Minibinder variants against a Rieske domain-containing protein

The target was a Rieske domain-containing protein from Candidatus Curtissbacteria.

Target sequence: MPRVKVAFFNEIAEGGLKKVEAGGEPIALYKLGGQIYATSNTCTHEGCIIDENHQMHNDVVECTCHGSQFDIKTGAVILPPAIEPLKTYKTEVVGEEIYVEV

Starting minibinder sequence: MSLEEYKAEFFRLARRMPPSAPKRERRRFHQRLVYRFWRALLRQGGGELSEEARAFLKEAARLI

Backbone model:
Amino acid sequence: MPRVKVAFFNEIAEGGLKKVEAGGEPIALYKLGGQIYATSNTCTHEGCIIDENHQMHNDVVECTCHGSQFDIKTGAVILPPAIEPLKTYKTEVVGEEIYVEV
Amino acid sequence: MSLEEYKAEFFRLARRMPPSAPKRERRRFHQRLVYRFWRALLRQGGGELSEEARAFLKEAARLI
Repeated sequence: MPRVKVAFFNEIAEGGLKKVEAGGEPIALYKLGGQIYATSNTCTHEGCIIDENHQMHNDVVECTCHGSQFDIKTGAVILPPAIEPLKTYKTEVVGEEIYVEV
Repeated sequence: MSLEEYKAEFFRLARRMPPSAPKRERRRFHQRLVYRFWRALLRQGGGELSEEARAFLKEAARLI
């Protein structure tokens, strides 16, 4: 699977989110507990842009457009109005660099 | 309960929220109601939603 370097590990604050692009896809990267997770940056309810409209609650990202909540590790819906999960991506940290498989 | 019975019950309950109520209050009411029905349909389907149940819930979620 092709992987793309998308960011440096230390660009993302613990408990924070950073938007990146890989393979033409907008992706949200999260750092939690020193680990990197990745989901689509597009809310599945009405396409709201998550990095611009979010609040973090540990392992849950809230899309503040309508209040959907998702598990950042699995993409699973925690709270509607979204009904479909976010796409997730495999990540790898090599040295100080973050790679995403697309 | 059949999916048609769930739909009917959902919309009956959704109409209890007056359209004149503040938008934030209406949104939260409908969010809680969609959550309730989403959970019920997941339980009935063994953790999965049929295509039809998913379509209903997407329609219901438009109220939020």

All structures and effects described here were computed rather than measured, with each predicted complex assessed at its binding interface.

The first candidate carried R54N, in the binder's third helix, and ranked worse than the starting design. Arg54 had rested against the target's Glu84 and formed a salt bridge with it. Asparagine is shorter and uncharged, so losing that pairing was a likely cause, although the variant could not be placed reliably on the target.

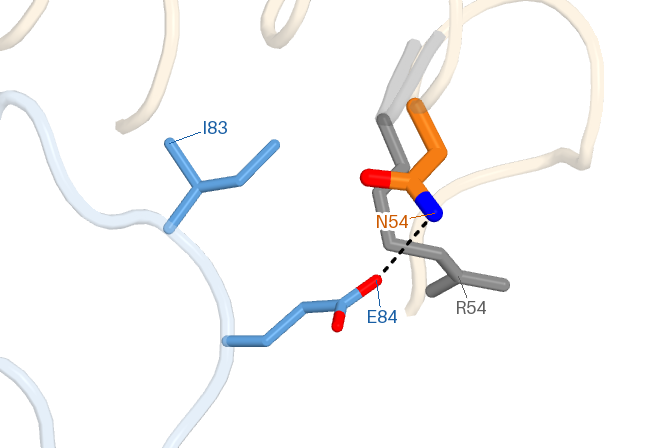
R54N near target residues Ile83 and Glu84, with the old side chain in gray, the new one in orange and the target's residues in blue. These views use one predicted model apiece and draw its polar contacts as dashes; the description keeps to bonds found in a majority of the models.

W38V, in the second helix, was predicted to diminish binding. The binder's Trp38 had covered a hydrophobic patch formed by the target's Val77, Ile78 and Pro80. No dependable complex emerged with valine, which is also hydrophobic but may have been too short to reach the patch.

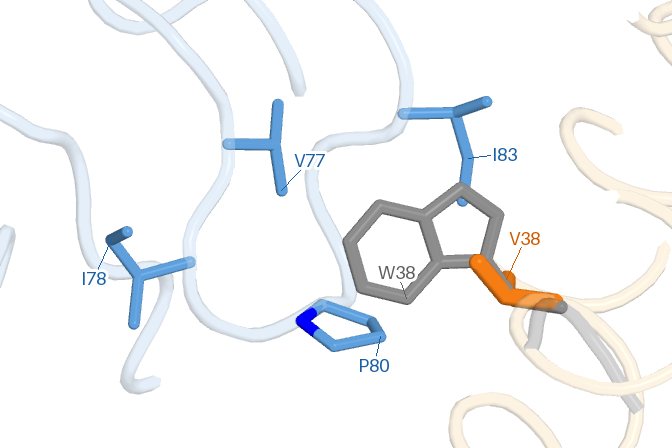
W38V overlaid on the earlier design's pose, with target residues Val77, Ile78, Pro80 and Ile83.

With Y35F, also in the second helix, the design was expected to be a weaker binder. Its Tyr35 had lain against the target's Leu79 and Pro80. Phenylalanine keeps the ring and removes only the hydroxyl, which suggested that a polar group was useful here. However, the tyrosine had shown no hydrogen bond to the target and the variant's placement was uncertain, so the contacts did not explain the result.

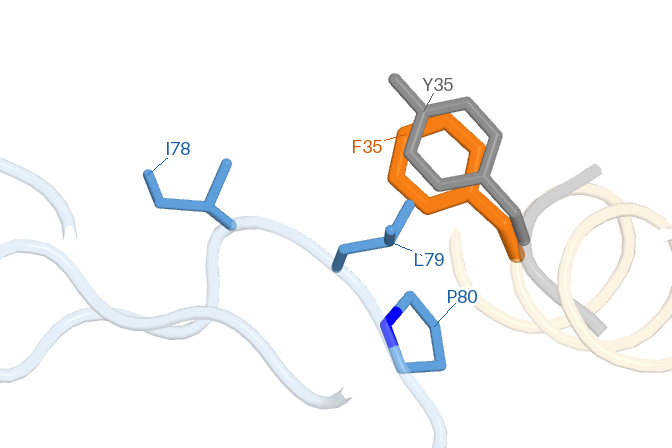
Y35F beside the target's Ile78, Leu79 and Pro80.

The substitution Q31S was predicted to be deleterious. From the binder's second helix, Gln31 had hydrogen bonded to the target backbone at Gly67 and Pro80 while leaning on the target's Leu79. The serine variant had no well-defined binding mode. Serine can form hydrogen bonds too, but its short side chain probably could not span the gap as glutamine did.

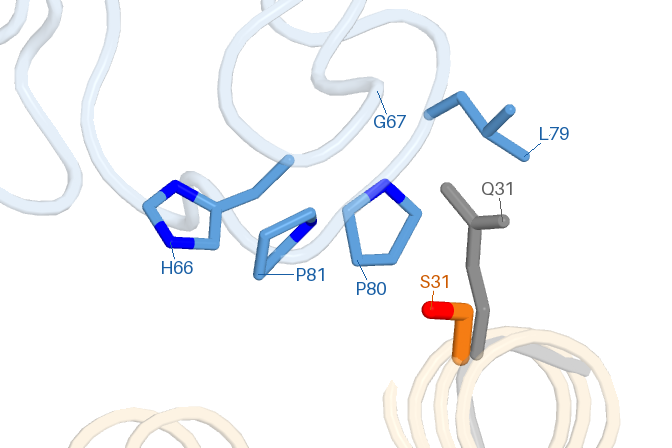
Q31S overlaid on the earlier design's pose, with target residues including Gly67, Leu79 and Pro80.

A candidate combining R27M in the second helix with A61E in the third ranked worse, leaving the starting design as the current lead. The binder's Arg27 had only grazed the target's Cys65 and His66, while its Ala61 sat against the target's Pro81. The new contacts could not be established. A larger, charged side chain might fit poorly against a proline ring, but the effects of the two substitutions could not be separated.

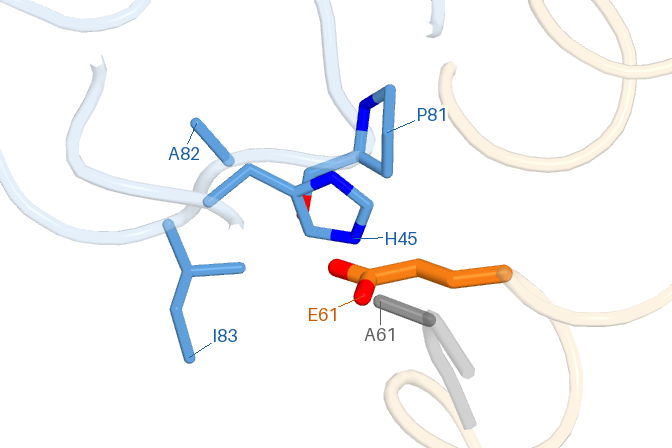
A61E with the target's His45, Pro81, Ala82 and Ile83.

F11W, in the first helix, was predicted to be beneficial, and this candidate became the current lead. Neither phenylalanine nor tryptophan made consistent contact with the target from this position. Elsewhere, the backbone of the binder's Ala61 gained a hydrogen bond to the target's His45. The larger ring may have adjusted how the binder's helices sat together, though that indirect route was only an inference.

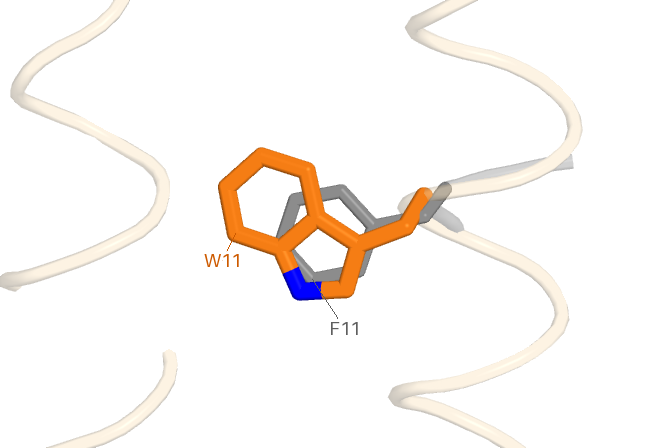
F11W in the binder, with no target residue close enough to be drawn.

Making R54K and A61K together in the third helix was predicted to be strongly harmful relative to the F11W lead. The binder's Arg54 had paired with the target's Glu84, and its Ala61 had met the target's Pro81 and His45. Lysine kept the positive charge at position 54 but lacked arginine's broad guanidinium group, while at position 61 it added both bulk and charge. Either could have mattered, and the modelled complex was too uncertain to tell.

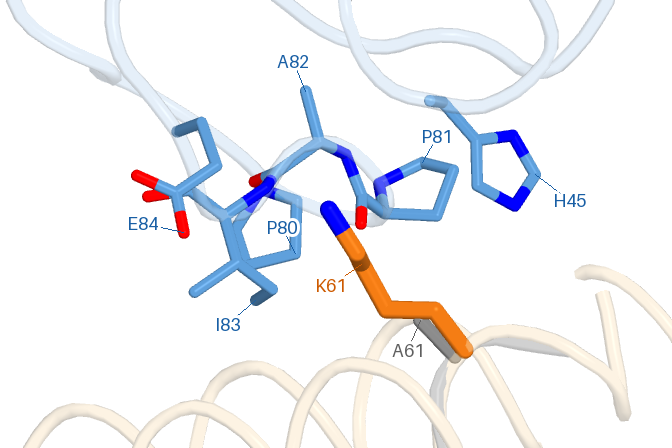
A61K overlaid on the earlier design's pose, with target residues including His45, Pro81 and Ile83.

The pair R54F and I64A ranked far worse than the current lead. Phenylalanine could not reproduce the salt bridge from the binder's Arg54 to the target's Glu84. Alanine removed most of the binder's C-terminal Ile64 side chain, which had touched the target's Pro81. The variant found no convincing position on the target, and either loss or both may have been responsible.

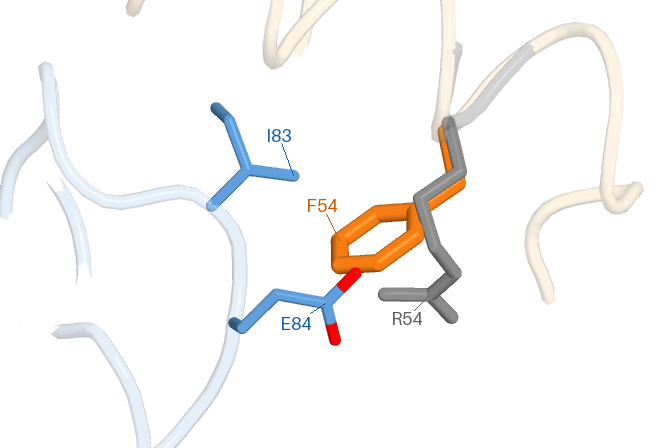
R54F overlaid on the earlier design's pose, next to the target's Ile83 and Glu84.

L57R, in the third helix, was predicted to diminish binding sharply. The binder's Leu57 had made a hydrophobic contact with the target's Ile83. Where arginine would sit remained unresolved, but placing a charge against an aliphatic side chain generally costs hydration without offering a partner in return, which may explain the drop.

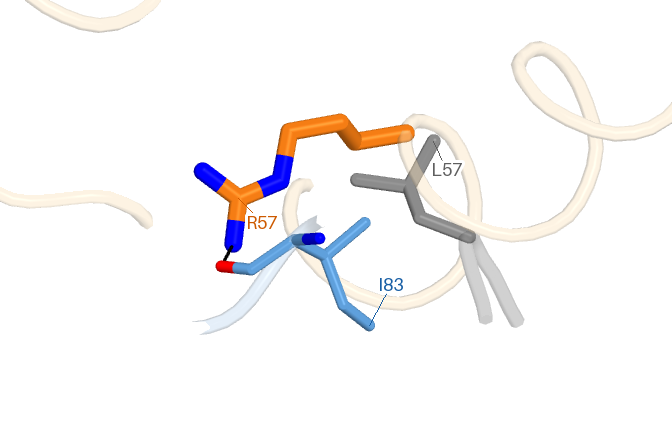
L57R beside the target's Ile83.

The next candidate paired R27N with Y35Q, both in the second helix, and was predicted to boost binding. In the F11W lead, the binder's Arg27 had hydrogen bonded to the backbone of the target's Cys65, whereas Asn27 made no lasting contact. The binder's Tyr35 had rested on the target's Leu79. Gln35 kept that contact, lay against the target's Pro80 as well, and hydrogen bonded to the proline's backbone. The binder's Gln31 also gained a hydrogen bond to the backbone of the target's His66, and its Ile64 came into contact with that histidine.

A glutamine amide is a good donor for an exposed backbone carbonyl, so it offered a plausible explanation, but neither substitution was tested alone. Both joined F11W in the current lead.

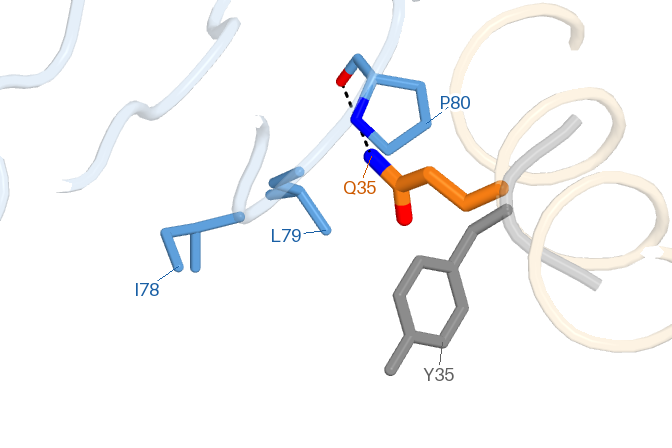
Y35Q with the target's Ile78, Leu79 and Pro80.

V34F, in the second helix, gave what was expected to be a much weaker binder. In the current lead, Val34 had only brushed the target's Pro80 and Ile83. Light contact does not necessarily mean spare room, and a phenyl ring may have crowded either the target loop or the binder's own helices. There was no trustworthy model of the complex to confirm this.

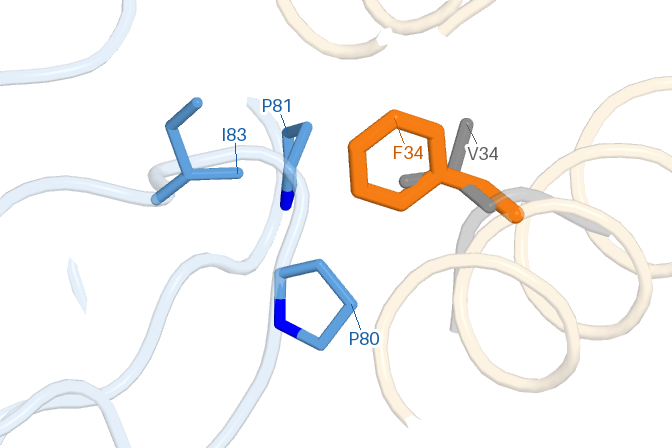
V34F near the target's Pro80, Pro81 and Ile83.

Together, L49R and K58R were predicted to be highly deleterious. The binder's Leu49, in the loop before the third helix, had made marginal contact with the target's Ile83. Its Lys58 had lain along the target's Ile83 and Glu84, forming a salt bridge with the glutamate. Arginine put a charge in place of a hydrophobic group at position 49 and changed the shape of the charge at position 58. With the binding geometry unresolved, neither could be singled out.

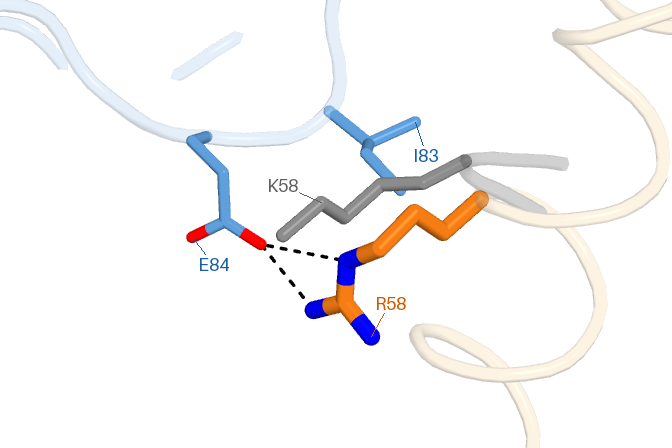
K58R alongside the target's Ile83 and Glu84.

On its own, A61M ranked far worse than the current lead. The binder's Ala61 had nestled against the target's Pro81, with its backbone close enough to hydrogen bond to the target's His45. The methionine variant could not be positioned with confidence. Since methionine is nonpolar too, size was the likelier problem at such a close approach.

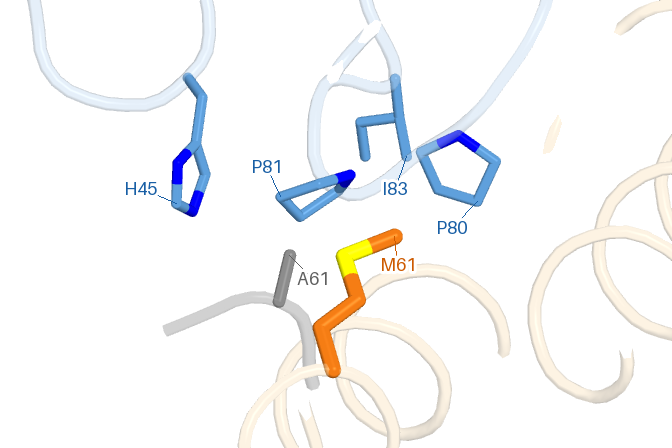
A61M with the target's His45, Pro80, Pro81 and Ile83.

The double substitution A61Y and I64Y was predicted to diminish binding greatly. The binder's Ala61 and Ile64 had both contacted the target's His45 and Pro81, and Ile64 also reached the target's His66. No clear arrangement was obtained with the tyrosines. Crowding at position 61 would agree with the methionine result, while the separate effect of I64Y remained unknown.

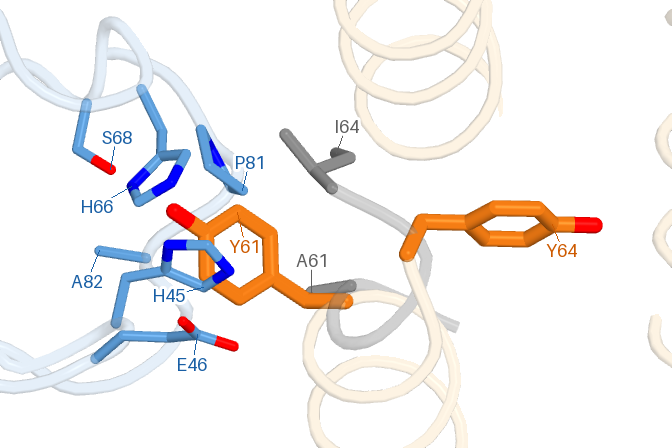
A61Y and I64Y overlaid on the earlier design's pose, with target residues including His45, His66 and Pro81.

A candidate with Q35I and L57E was expected to be a far weaker binder. Isoleucine could not supply the side-chain hydrogen bond that the binder's Gln35 had made to the backbone of the target's Pro80. Glutamate introduced a charge where the binder's Leu57 had met the target's Ile83. Both were plausible liabilities, but they came together, and the new contacts were too uncertain to read.

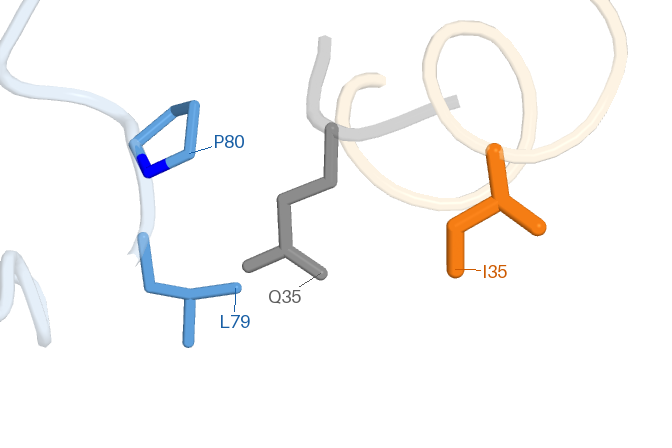
Q35I overlaid on the earlier design's pose, beside the target's Leu79 and Pro80.

A61L was predicted to be very harmful. The snug fit of the binder's Ala61 against the target's Pro81 and His45 gave way to a poorly defined complex. Leucine is hydrophobic and comfortable in a helix, so bulk again seemed the best explanation. Every candidate with a larger residue here had ranked worse, whether that residue was charged, aromatic or aliphatic.

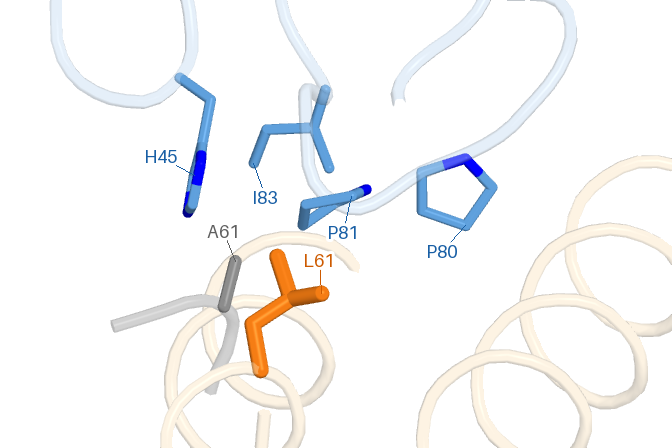
A61L among the target's His45, Pro80, Pro81 and Ile83.

The loop substitution L49F ranked far worse than the current lead. The binder's Leu49 had just skimmed the target's Ile83, and Phe49 made no persistent contact with the target. So small a change in contacts did not account for so large a drop. The ring may instead have disturbed the binder's loop and the helices it connects.

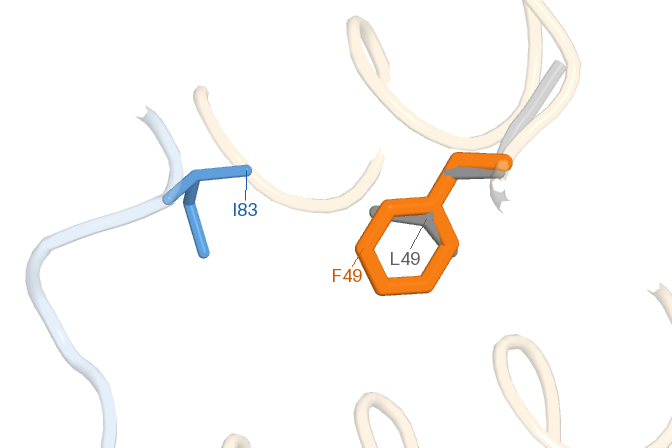
L49F with the target's Ile83.

W38M, in the second helix, was predicted to be helpful and was carried forward. The binder's Trp38 had covered the target's Val77, Ile78 and Pro80, and Met38 retained Val77 and Pro80. Nearby, the binder's Gln35 gained a hydrogen bond to the backbone of the target's Ile78, while its Gln31 and Ile64 picked up contacts with the target's Leu79 and Pro80, respectively. In exchange, Gln31 lost its hydrogen bond to the target's His66, Ile64 lost its contact with that residue, and the binder's Ala61 lost its hydrogen bond to the target's His45.

Methionine is longer than valine and more flexible than tryptophan. It may therefore have reached the hydrophobic patch while letting its neighbours settle against the target loop, which would also fit the opposite result for W38V.

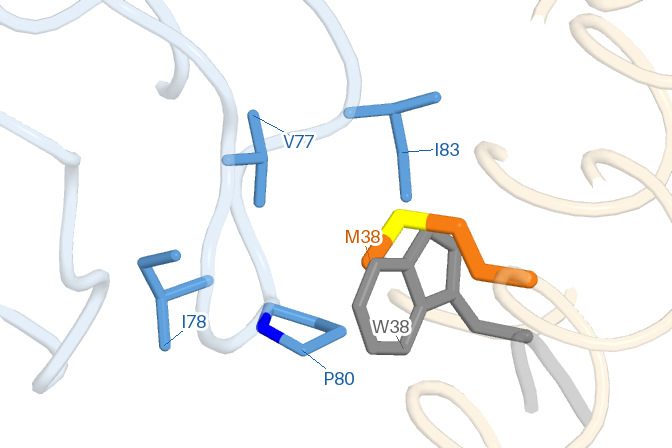
W38M with the target's Val77, Ile78, Pro80 and Ile83.

The best design overall carried F11W, R27N, Y35Q and W38M. It ranked far better than the starting design, and its interface was predicted with confidence.

Final sequence: MSLEEYKAEFWRLARRMPPSAPKRERNRFHQRLVQRFMRALLRQGGGELSEEARAFLKEAARLI

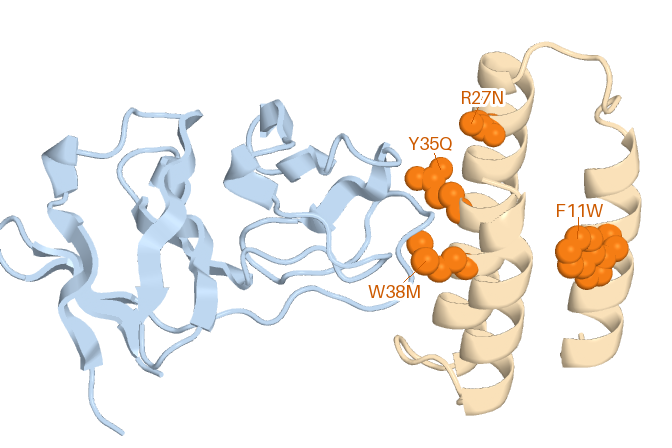
The whole final complex, with the target in pale blue, the binder in pale orange and the side chains that differ from the start as orange spheres.

Taken together, the predictions favored a binder whose second and third helices gripped the target loop from Val77 to Glu84. On the second helix, that meant glutamines at positions 31 and 35, long and polar enough to hydrogen bond to the target backbone at Gly67, Ile78 and Pro80. It also meant a compact Val34 against the target's Pro80 and a flexible hydrophobic Met38 over the target's Val77 and Pro80. The support for Gln35 came paired with Asn27.

On the third helix, the predictions favored Arg54 and Lys58 as salt-bridge partners for the target's Glu84, a nonpolar Leu57 against the target's Ile83, and a small Ala61 against the target's Pro81. The binder's terminal Ile64 added hydrophobic contact with the target's Pro80 and Pro81. Its Trp11 and Leu49 were also preferred, despite making little or no direct contact.

The clearest things to avoid in the binder were added bulk at positions 34 and 61, short side chains at 31 and 38, a charge at 57, loss of the arginine at 54, and phenylalanine at 35 or 49.